Designing an antibody Fv against a Flavobacterium toxin

Target, a toxin from Flavobacterium: MKYRITEAAYNDLSDIYLYTFQNWSENQASKYFESIIEEIQLFSENPEKAKPMPKVGADFFYFRALSHYVFFKKNRETIEVVRILHKMMDFSQHLE

Starting Fv, with the heavy (H:) and light (L:) chains each numbered sequentially: VH: QVQLQESGPGLVKPSETLSLTCTVSGFISSKNFWHWVRQAPGKGLEWLGVIQSEENTKYNTPFTSRLTISVDTSKNQFSLKLSSVTAADTAVYYCARARIHGIDHWGQGTLVTVSS VL: EIVLTQSPDFQSVTPKEKVTITCRASQSVGIFLHWYQQKPDQSPKLLIKHATELVSGIPSRFSGSGSGTDFTLTINSLEAEDAATYYCQQSRGGTSTFGQGTKLEIK

Here is the predicted structure of the unmutated complex.
């Protein structure tokens, strides 16, 4: 199935990219970004492998990509990535 | 919502400098990448360059000696200057925005003609 | 410089058929390949980013595939409104190039 990324999730991706760029290199930023996108693509093909978040909603799920958690809503034909948060964050405050 | 509008002279004489400004109706953010792209009549798209900040500007190789892209965040504008123009520089010039890499917002484009 | 070569340059197609446009990069661009649609006298419109990501508001009949050097844009059931010129664009390393374009016409 296909995937889309919300404005909020793209803000998260932009922050990750610029942080990595500033602290390491543009090449490292591109590799980290590419890895996250590849995981999103893989889970769009196998969304059943993601963990459910029933307290957020019946159609909400998450998985880990490198040092981040990717949160998505499953629709009939797509997944919609809603947030991408660092594993050390309290993500209950960022998902509303 | 980001909106972009190009402005500048539509006619430039050969050997002079083509100067365009893009006004951004939303915020110019350092999280965004601000592009210039042109299209000669009946031809394809040609990428000119990008600015994220004054310290992070990149140009297409054929233009490195003639092209300057700058940003003025206080005016929500970024600009293009192309020196020593010839008739080959006649094109529609687009300013555009990318969050990271994909250009998701484009200006309407402005035709610049290089002619005597 | 990374050169992008699209195929075909031009294609005349029947509505409701599947259309495939290819883009080949002269060296690997990873996933940093994007697809645009441009109609006459209009600005380009982003369709697909990062090879496979469908942009919000773009119909699901559009899809992208590939990585590295070989990329494909697919329109699974062509509609009359899809008559346009299509461009690929690479953004590896923060610089960019465009393919030469592929013009689609409806029979």
């Amino acid at each position: 199935m296909k995937y889309r990324i919300t404005e909020a999730a793209y803000n998260d991706l932009s922050d990750i990219y610029l942080y990595t760029f500033q602290n390491w290199s543009e090449n490292q930023a591109s590799k980290y970004f590419e890895s996250i996108i590849e995981e999103i693509q893989l889970f769009s093909e196998n969304p059943e492998k993601a963990k459910p978040m029933p307290k957020v909603g019946a159609d909400f799920f998450y998985f880990r990509a490198l040092s981040h958690y990717v949160f998505f809503k499953k629709n009939r034909e797509t997944i919609e990535v809603v947030r991408i948060l660092h594993k050390m964050m309290d993500f209950s405050q960022h998902l509303e | 919502q980001v909106q972009l509008q190009e402005s500048g002279p539509g006619l430039v004489k050969p050997s002079e400098t083509l100067s365009l400004t893009c006004t951004v109706s939303g915020f110019i953010s350092s999280k965004n990448f601000w592009h210039w792209v042109r299209q000669a009549p009946g031809k394809g798209l040609e990428w000119l360059g990008v600015i994220q900040s004054e310290e992070n500007t990149k140009y297409n190789t054929p233009f490195t000696s003639r092209l300057t892209i700058s940003v003025d965040t206080s005016k929500n504008q970024f600009s293009l200057k192309l020196s020593s123009v010839t008739a080959a520089d006649t094109a529609v010039y687009y300013c555009a925005r990318a969050r990271i890499h994909g250009i998701d917002h484009w200006g309407q484009g402005t035709l610049v003609t290089v002619s005597s | 410089e990374i050169v992008l070569t699209q195929s075909p340059d031009f294609q005349s197609v029947t509505p409701k058929e599947k259309v495939t446009i290819t883009c080949r990069a002269s060296q690997s661009v990873g996933i940093f390949l994007h697809w645009y649609q441009q109609k006459p006298d209009q600005s380009p419109k982003l369709l697909i980013k990062h090879a496979t990501e469908l942009v919000s508001g773009i119909p699901s009949r559009f899809s992208g595939s590939g990585s590295g050097t070989d990329f494909t844009l697919t329109i699974n059931s062509l509609e009359a409104e899809d008559a346009a010129t299509y461009y690929c664009q690479q953004s590896r390393g923060g610089t960019s190039t465009f393919g030469q374009g592929t013009k689609l016409e409806i029979k």

All structures and binding changes here are computed predictions, not laboratory measurements.

1. What happens with H to A at position L:50? The candidate ranks far worse than the starting design. L:H50, in CDR-L2, hydrogen-bonds to target Y10 and rests against both Y10 and F33 (target residues carry no prefix). Alanine has neither a ring nor a polar group, which probably explains why the Fv can no longer be placed reliably.

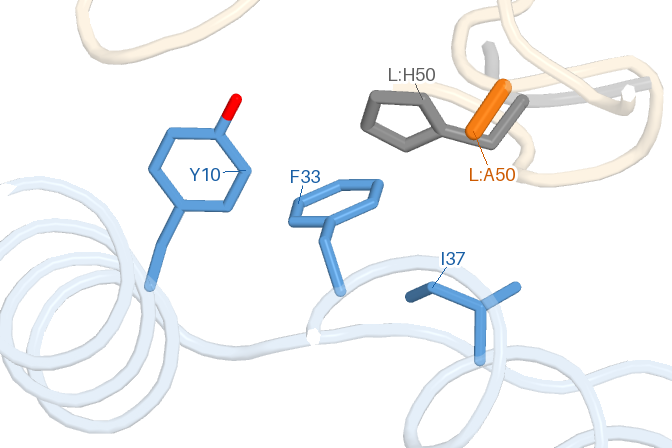
H to A at position L:50, with the old side chain gray, the new one orange, and target Y10, F33 and I37 blue. Only one of the repeated predictions is pictured each time, with dashes for its possible hydrogen bonds; the text goes by what most predictions agree on, which may be fewer bonds.

2. How does G to L at position L:30 fare? It is predicted to weaken binding sharply. This CDR-L1 glycine only grazes target E34, so lost contacts do not explain why the pose becomes uncertain. The loop may need glycine's small size or backbone freedom.

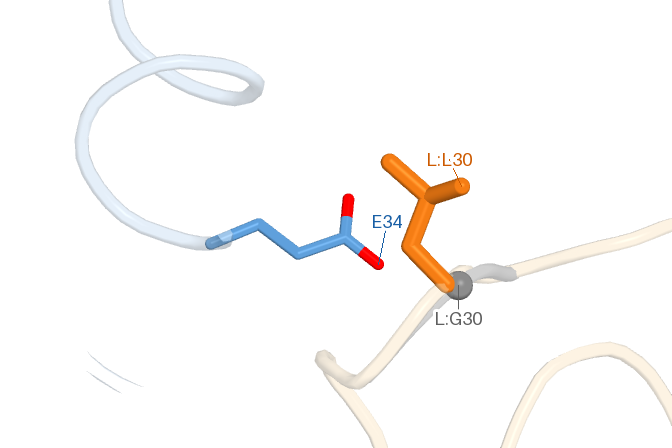
G to L at position L:30, overlaid on the earlier pose beside target E34.

3. What does L to A at position L:54 do? The ranking hardly moves, and the mutation is not kept. L:L54 lies against target K2 and R4 and shares a backbone hydrogen bond with Y3. Alanine makes no consistent contact, and H:K31 also loses its backbone hydrogen bond to target S14, so these interactions appear dispensable.

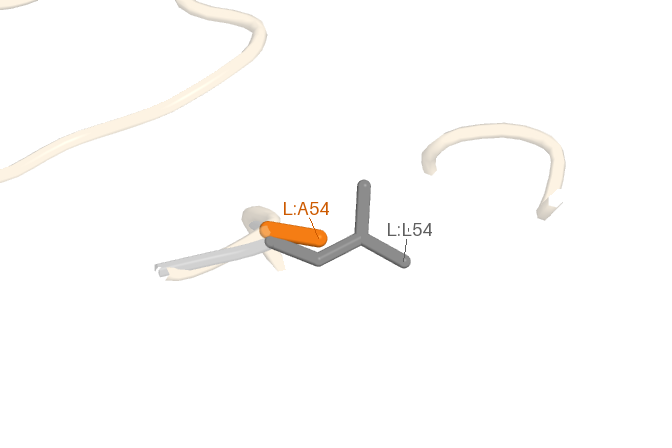
L to A at position L:54, with the old binder overlaid on the new pose and no target residue close enough to draw.

4. What comes of I to T at position H:100? The candidate is a much poorer predicted binder. From CDR-H3, H:I100 nestles among target Y10, L13, S14, Y17 and F33. Threonine is also branched, but it is smaller and polar, likely a poor match for this largely hydrophobic patch, and no dependable pose emerges.

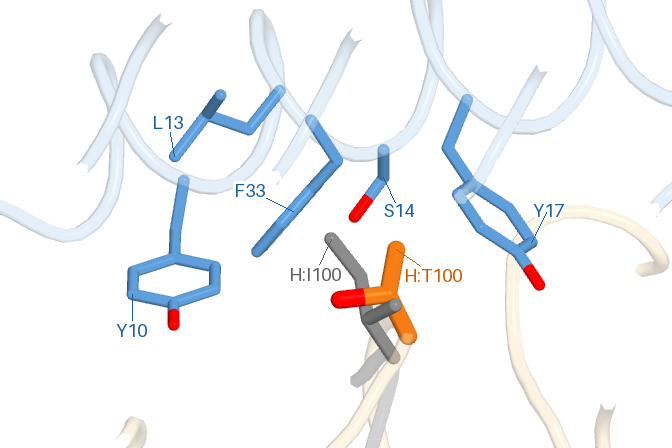
I to T at position H:100, among target Y10, L13, S14, Y17 and F33.

5. What if F to L at position H:33 is paired with G to Q at position L:30? The pair scores far below the starting design. H:F33 had leaned on target L18 while L:G30 skimmed E34, and the new residues cannot be located with confidence. Either the lost ring or the lost glycine could be responsible.

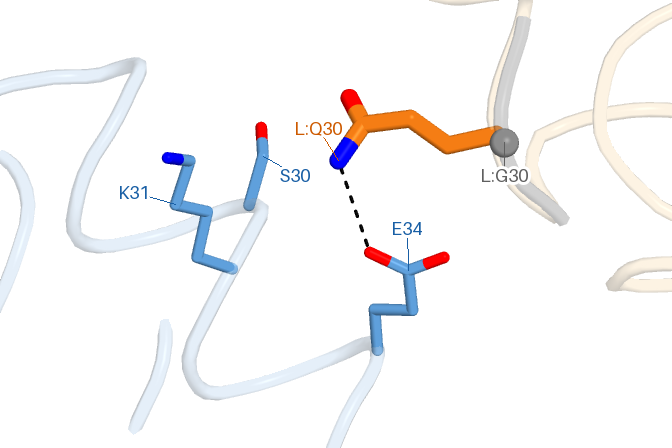
G to Q at position L:30, near target S30, K31 and E34.

6. How does K to Y at position H:58 turn out? It is predicted to diminish binding greatly. H:K58, in CDR-H2, only brushes target E26, yet with tyrosine the complex has no clear arrangement. A positive charge near that glutamate may matter more than the light contact suggests.

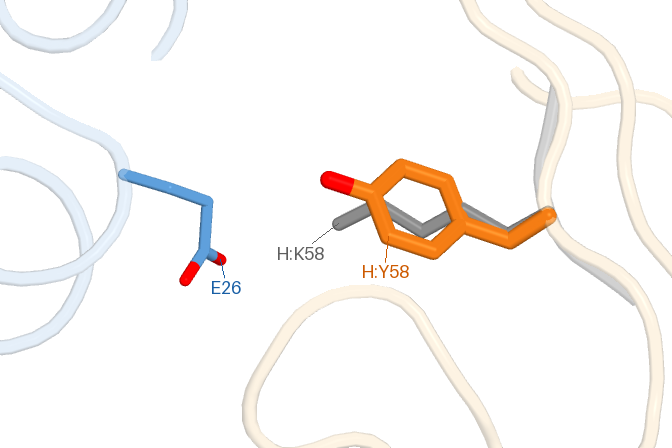
K to Y at position H:58, overlaid on the earlier pose beside target E26.

7. What about S to Q at position H:30? It scores about level with the starting design and is not carried forward. Both residues make only glancing contact with target L18, so the longer side chain seems to add nothing. The backbone hydrogen bond between H:K31 and target S14 again disappears without evident cost.

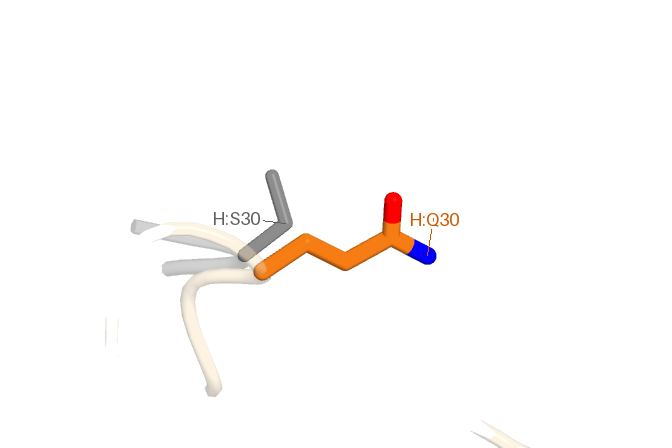
S to Q at position H:30, with no target residue close enough to draw.

8. What follows from I to G at position L:31 together with E to F at position L:53? The candidate ranks worse. L:I31 had covered target F33, E34 and I37, while L:E53 lay along Y3, I5 and Y10, hydrogen-bonding to both tyrosines. The new pose is uncertain, and the cause could be lost hydrophobic bulk at L:31, a lost polar tip at L:53, or both.

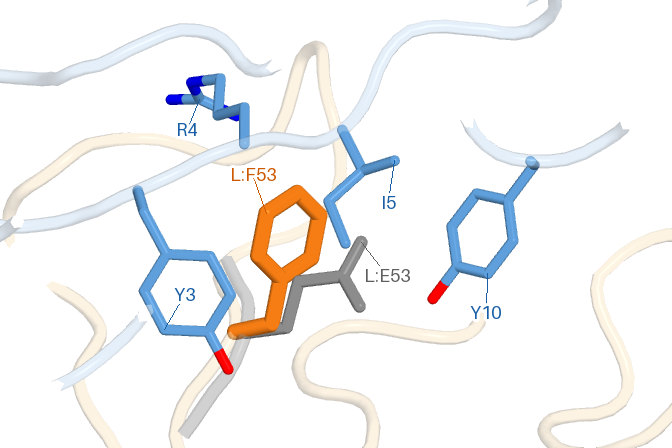
E to F at position L:53, overlaid on the earlier pose near target Y3, R4, I5 and Y10.

9. And E to T at position L:53, on its own? This scores far below the starting design, with no trustworthy pose. Threonine is polar, but it is short and branches near the backbone. It may be unable to reach across target Y3, I5 and Y10 as glutamate does.

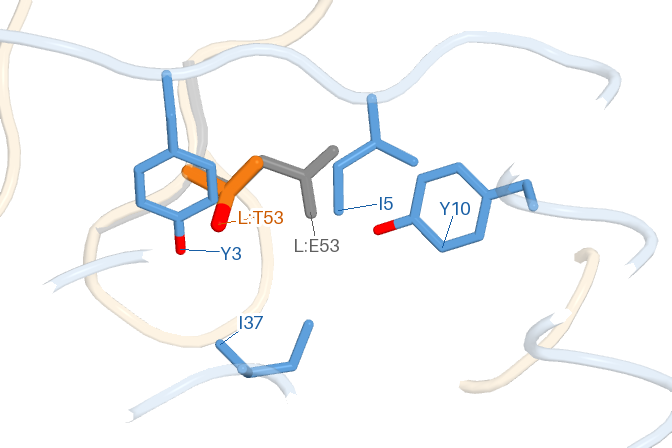
E to T at position L:53, overlaid on the earlier pose near target Y3, I5, Y10 and I37.

10. How do I to D at position H:100 and F to H at position L:32 do together? They make a far poorer predicted binder, whose placement is unresolved. Aspartate brings a charge to the hydrophobic patch around target L13 and F33, and histidine is more polar than the ring that met target S30 and F33. Both plausibly hurt, but their effects cannot be separated.

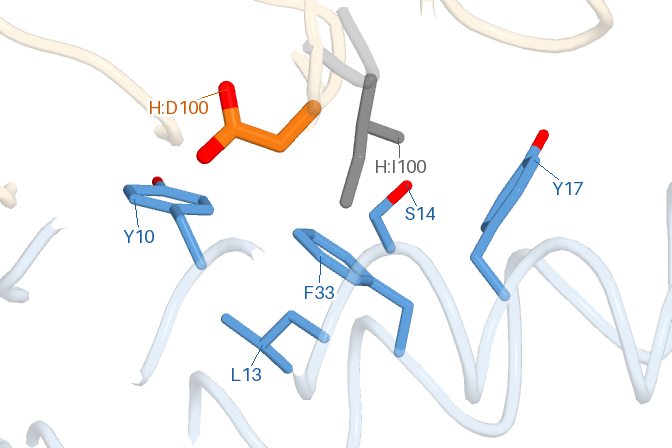
I to D at position H:100, overlaid on the earlier pose among target Y10, L13, S14, Y17 and F33.

11. What is the effect of R to N at position H:99? Predicted binding weakens greatly. H:R99, in CDR-H3, forms a salt bridge with target E7 and a hydrogen bond with N11. Asparagine is shorter and neutral, so it cannot form that bridge, a likely reason the Fv finds no convincing position.

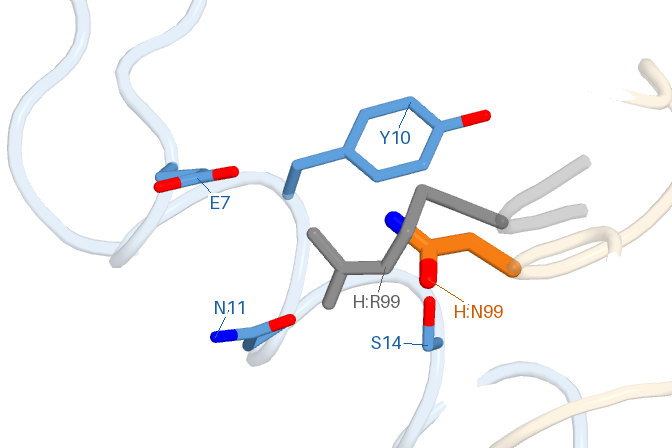
R to N at position H:99, near target E7, Y10, N11 and S14.

12. Where does R to T at position H:99 land? It too ranks far worse than the starting design, and its contacts cannot be read reliably. Two small polar replacements now suggest that hydrogen-bonding ability alone is not enough, and that target E7 and N11 call for arginine's charge and reach.

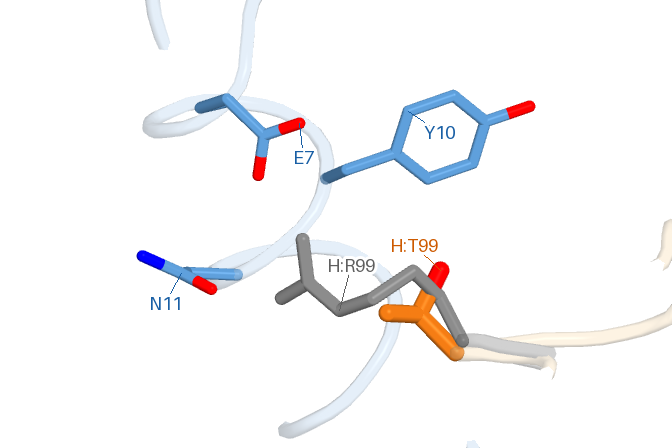
R to T at position H:99, overlaid on the earlier pose near target E7, Y10 and N11.

13. What happens with H to G at position H:101? It is predicted to boost binding greatly, and this becomes the best design so far. H:H101 had hydrogen-bonded to target Y17, whereas glycine has no lasting contact, and H:K31 loses its backbone bond to target S14. However, L:R92 now hydrogen-bonds to target N27 and presses against S30. Removing the histidine may give CDR-L3 room to settle onto the target, so a residue that makes a hydrogen bond can still be worth replacing.

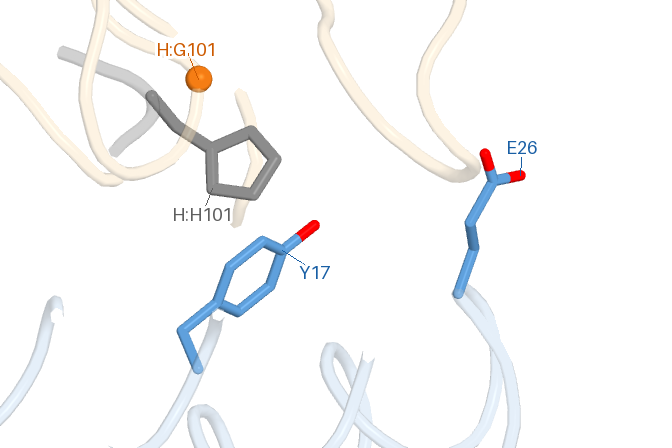
H to G at position H:101, near target Y17 and E26.

14. With H:G101 in place, what do I to R at position H:100 and G to N at position L:30 bring? The candidate scores far below the best design so far and has no well-defined pose. Arginine puts a long, charged side chain where isoleucine met the target's hydrophobic patch, and asparagine replaces the glycine near target E34. Both positions are sensitive when changed alone, so neither can take sole blame.

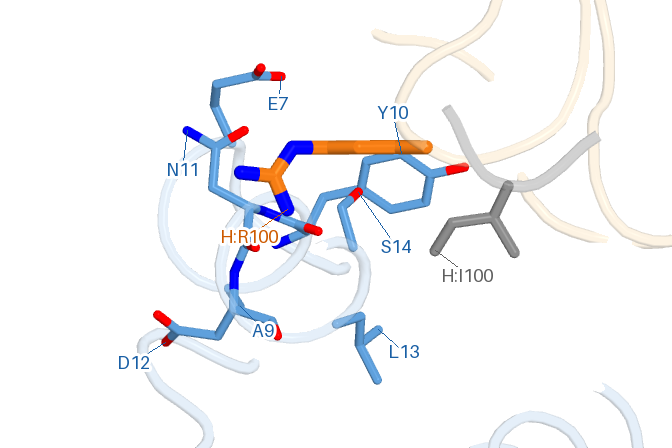
I to R at position H:100, overlaid on the earlier pose near target E7, Y10, N11, L13 and S14.

15. How does G to T at position L:93 compare? It is a better predicted binder and is kept alongside H:G101. In CDR-L3, the glycine lightly touched target E26 and S30. Threonine only grazes E26, and L:R92 loses a salt bridge with target E34. The contacts do not explain the gain, though a less flexible loop might.

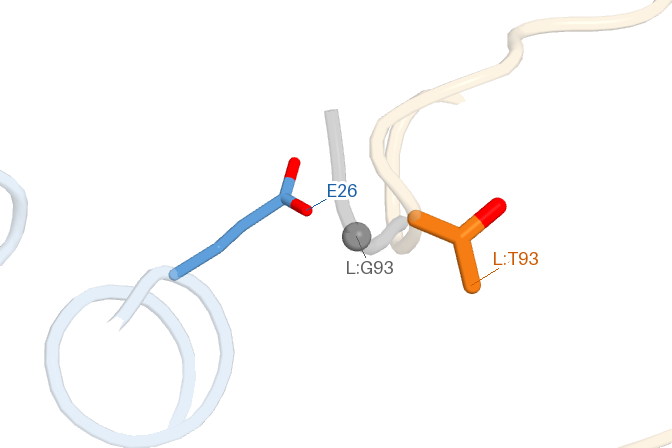
G to T at position L:93, beside target E26.

16. What comes of I to Y at position L:31 with E to Q at position L:53? The pair is predicted to strengthen binding, and both join the best design so far. L:I31 contacted target F33, E34 and I37, with a backbone hydrogen bond to E34; tyrosine instead lies on I37 and E38. L:E53 had by now only a faint contact with target I5, whereas glutamine fits against Y3 and I5 and hydrogen-bonds to their backbone. Its amide can both donate and accept hydrogen bonds, which may suit this strand. Elsewhere, L:F32 gains contact with target Y17, L:H50 regains its hydrogen bond to Y10, and L:R92 adds a backbone hydrogen bond to S30. Neither mutation can be credited alone.

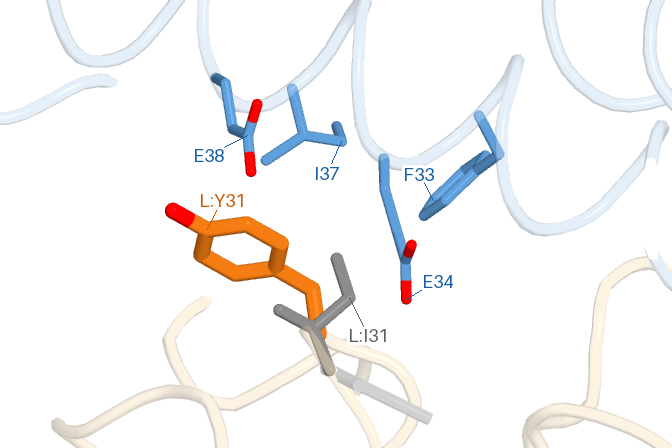
I to Y at position L:31, near target F33, E34, I37 and E38.

17. What does G to W at position L:94 do? The candidate ranks far worse than the best design so far. L:G94 made a backbone hydrogen bond to target E26. The Fv now adopts a different pose, with tryptophan against target I5, E7 and Y10 and a backbone hydrogen bond to E7. The large ring probably does not fit the earlier arrangement.

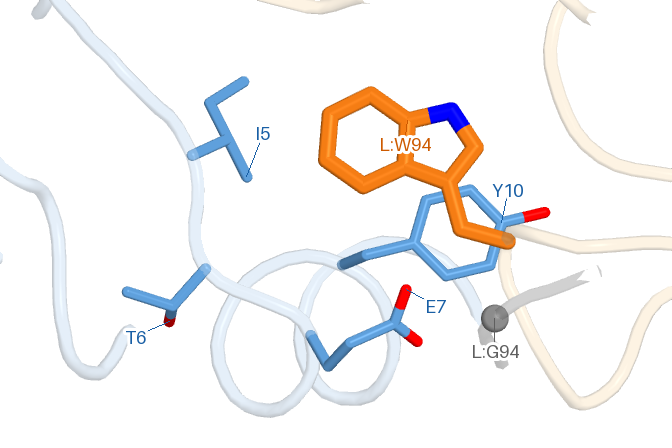
G to W at position L:94, with the old binder overlaid on the new pose near target I5, T6, E7 and Y10.

The best design overall is candidate 16, which ranks far better than the start and has a confidently predicted interface. It carries H to G at position H:101, I to Y at position L:31, E to Q at position L:53 and G to T at position L:93.

Its sequence: VH: QVQLQESGPGLVKPSETLSLTCTVSGFISSKNFWHWVRQAPGKGLEWLGVIQSEENTKYNTPFTSRLTISVDTSKNQFSLKLSSVTAADTAVYYCARARIGGIDHWGQGTLVTVSS VL: EIVLTQSPDFQSVTPKEKVTITCRASQSVGYFLHWYQQKPDQSPKLLIKHATQLVSGIPSRFSGSGSGTDFTLTINSLEAEDAATYYCQQSRTGTSTFGQGTKLEIK

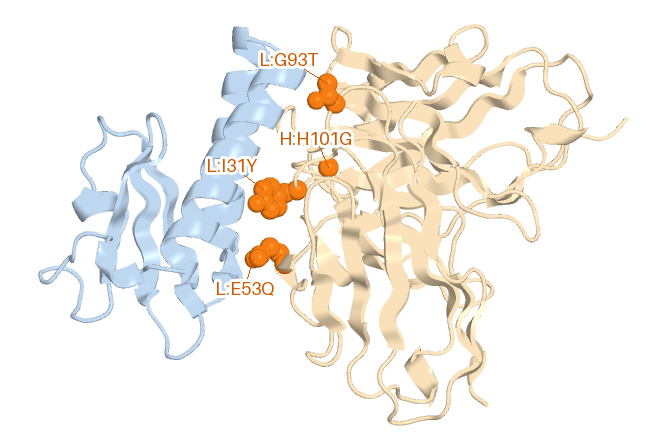
The whole final complex, with the target pale blue, the binder pale orange and the side chains that differ from the start as orange spheres.

What, then, does this target want? At the center, the predictions favor a hydrophobic H:I100 against target Y10, L13, Y17 and F33, flanked by the rings of L:H50 and L:F32. They also favor long, positive side chains facing the target's glutamates: in the final model, H:R99 forms a salt bridge with E7, H:K58 with E26 and L:R92 with E34.

Around that core, they favor glycine at H:101 and threonine at L:93, which in the final model touches target E26 and N27 and hydrogen-bonds to S30. As a pair, they favor an aromatic L:Y31 over target I37 and E38 and a long, polar L:Q53 along the backbone of Y3 and I5.

The predictions argue against polar or charged residues at H:100, short neutral ones at H:99, tyrosine at H:58, alanine at L:50, threonine at L:53, and bulk in place of the glycines at L:30 and L:94.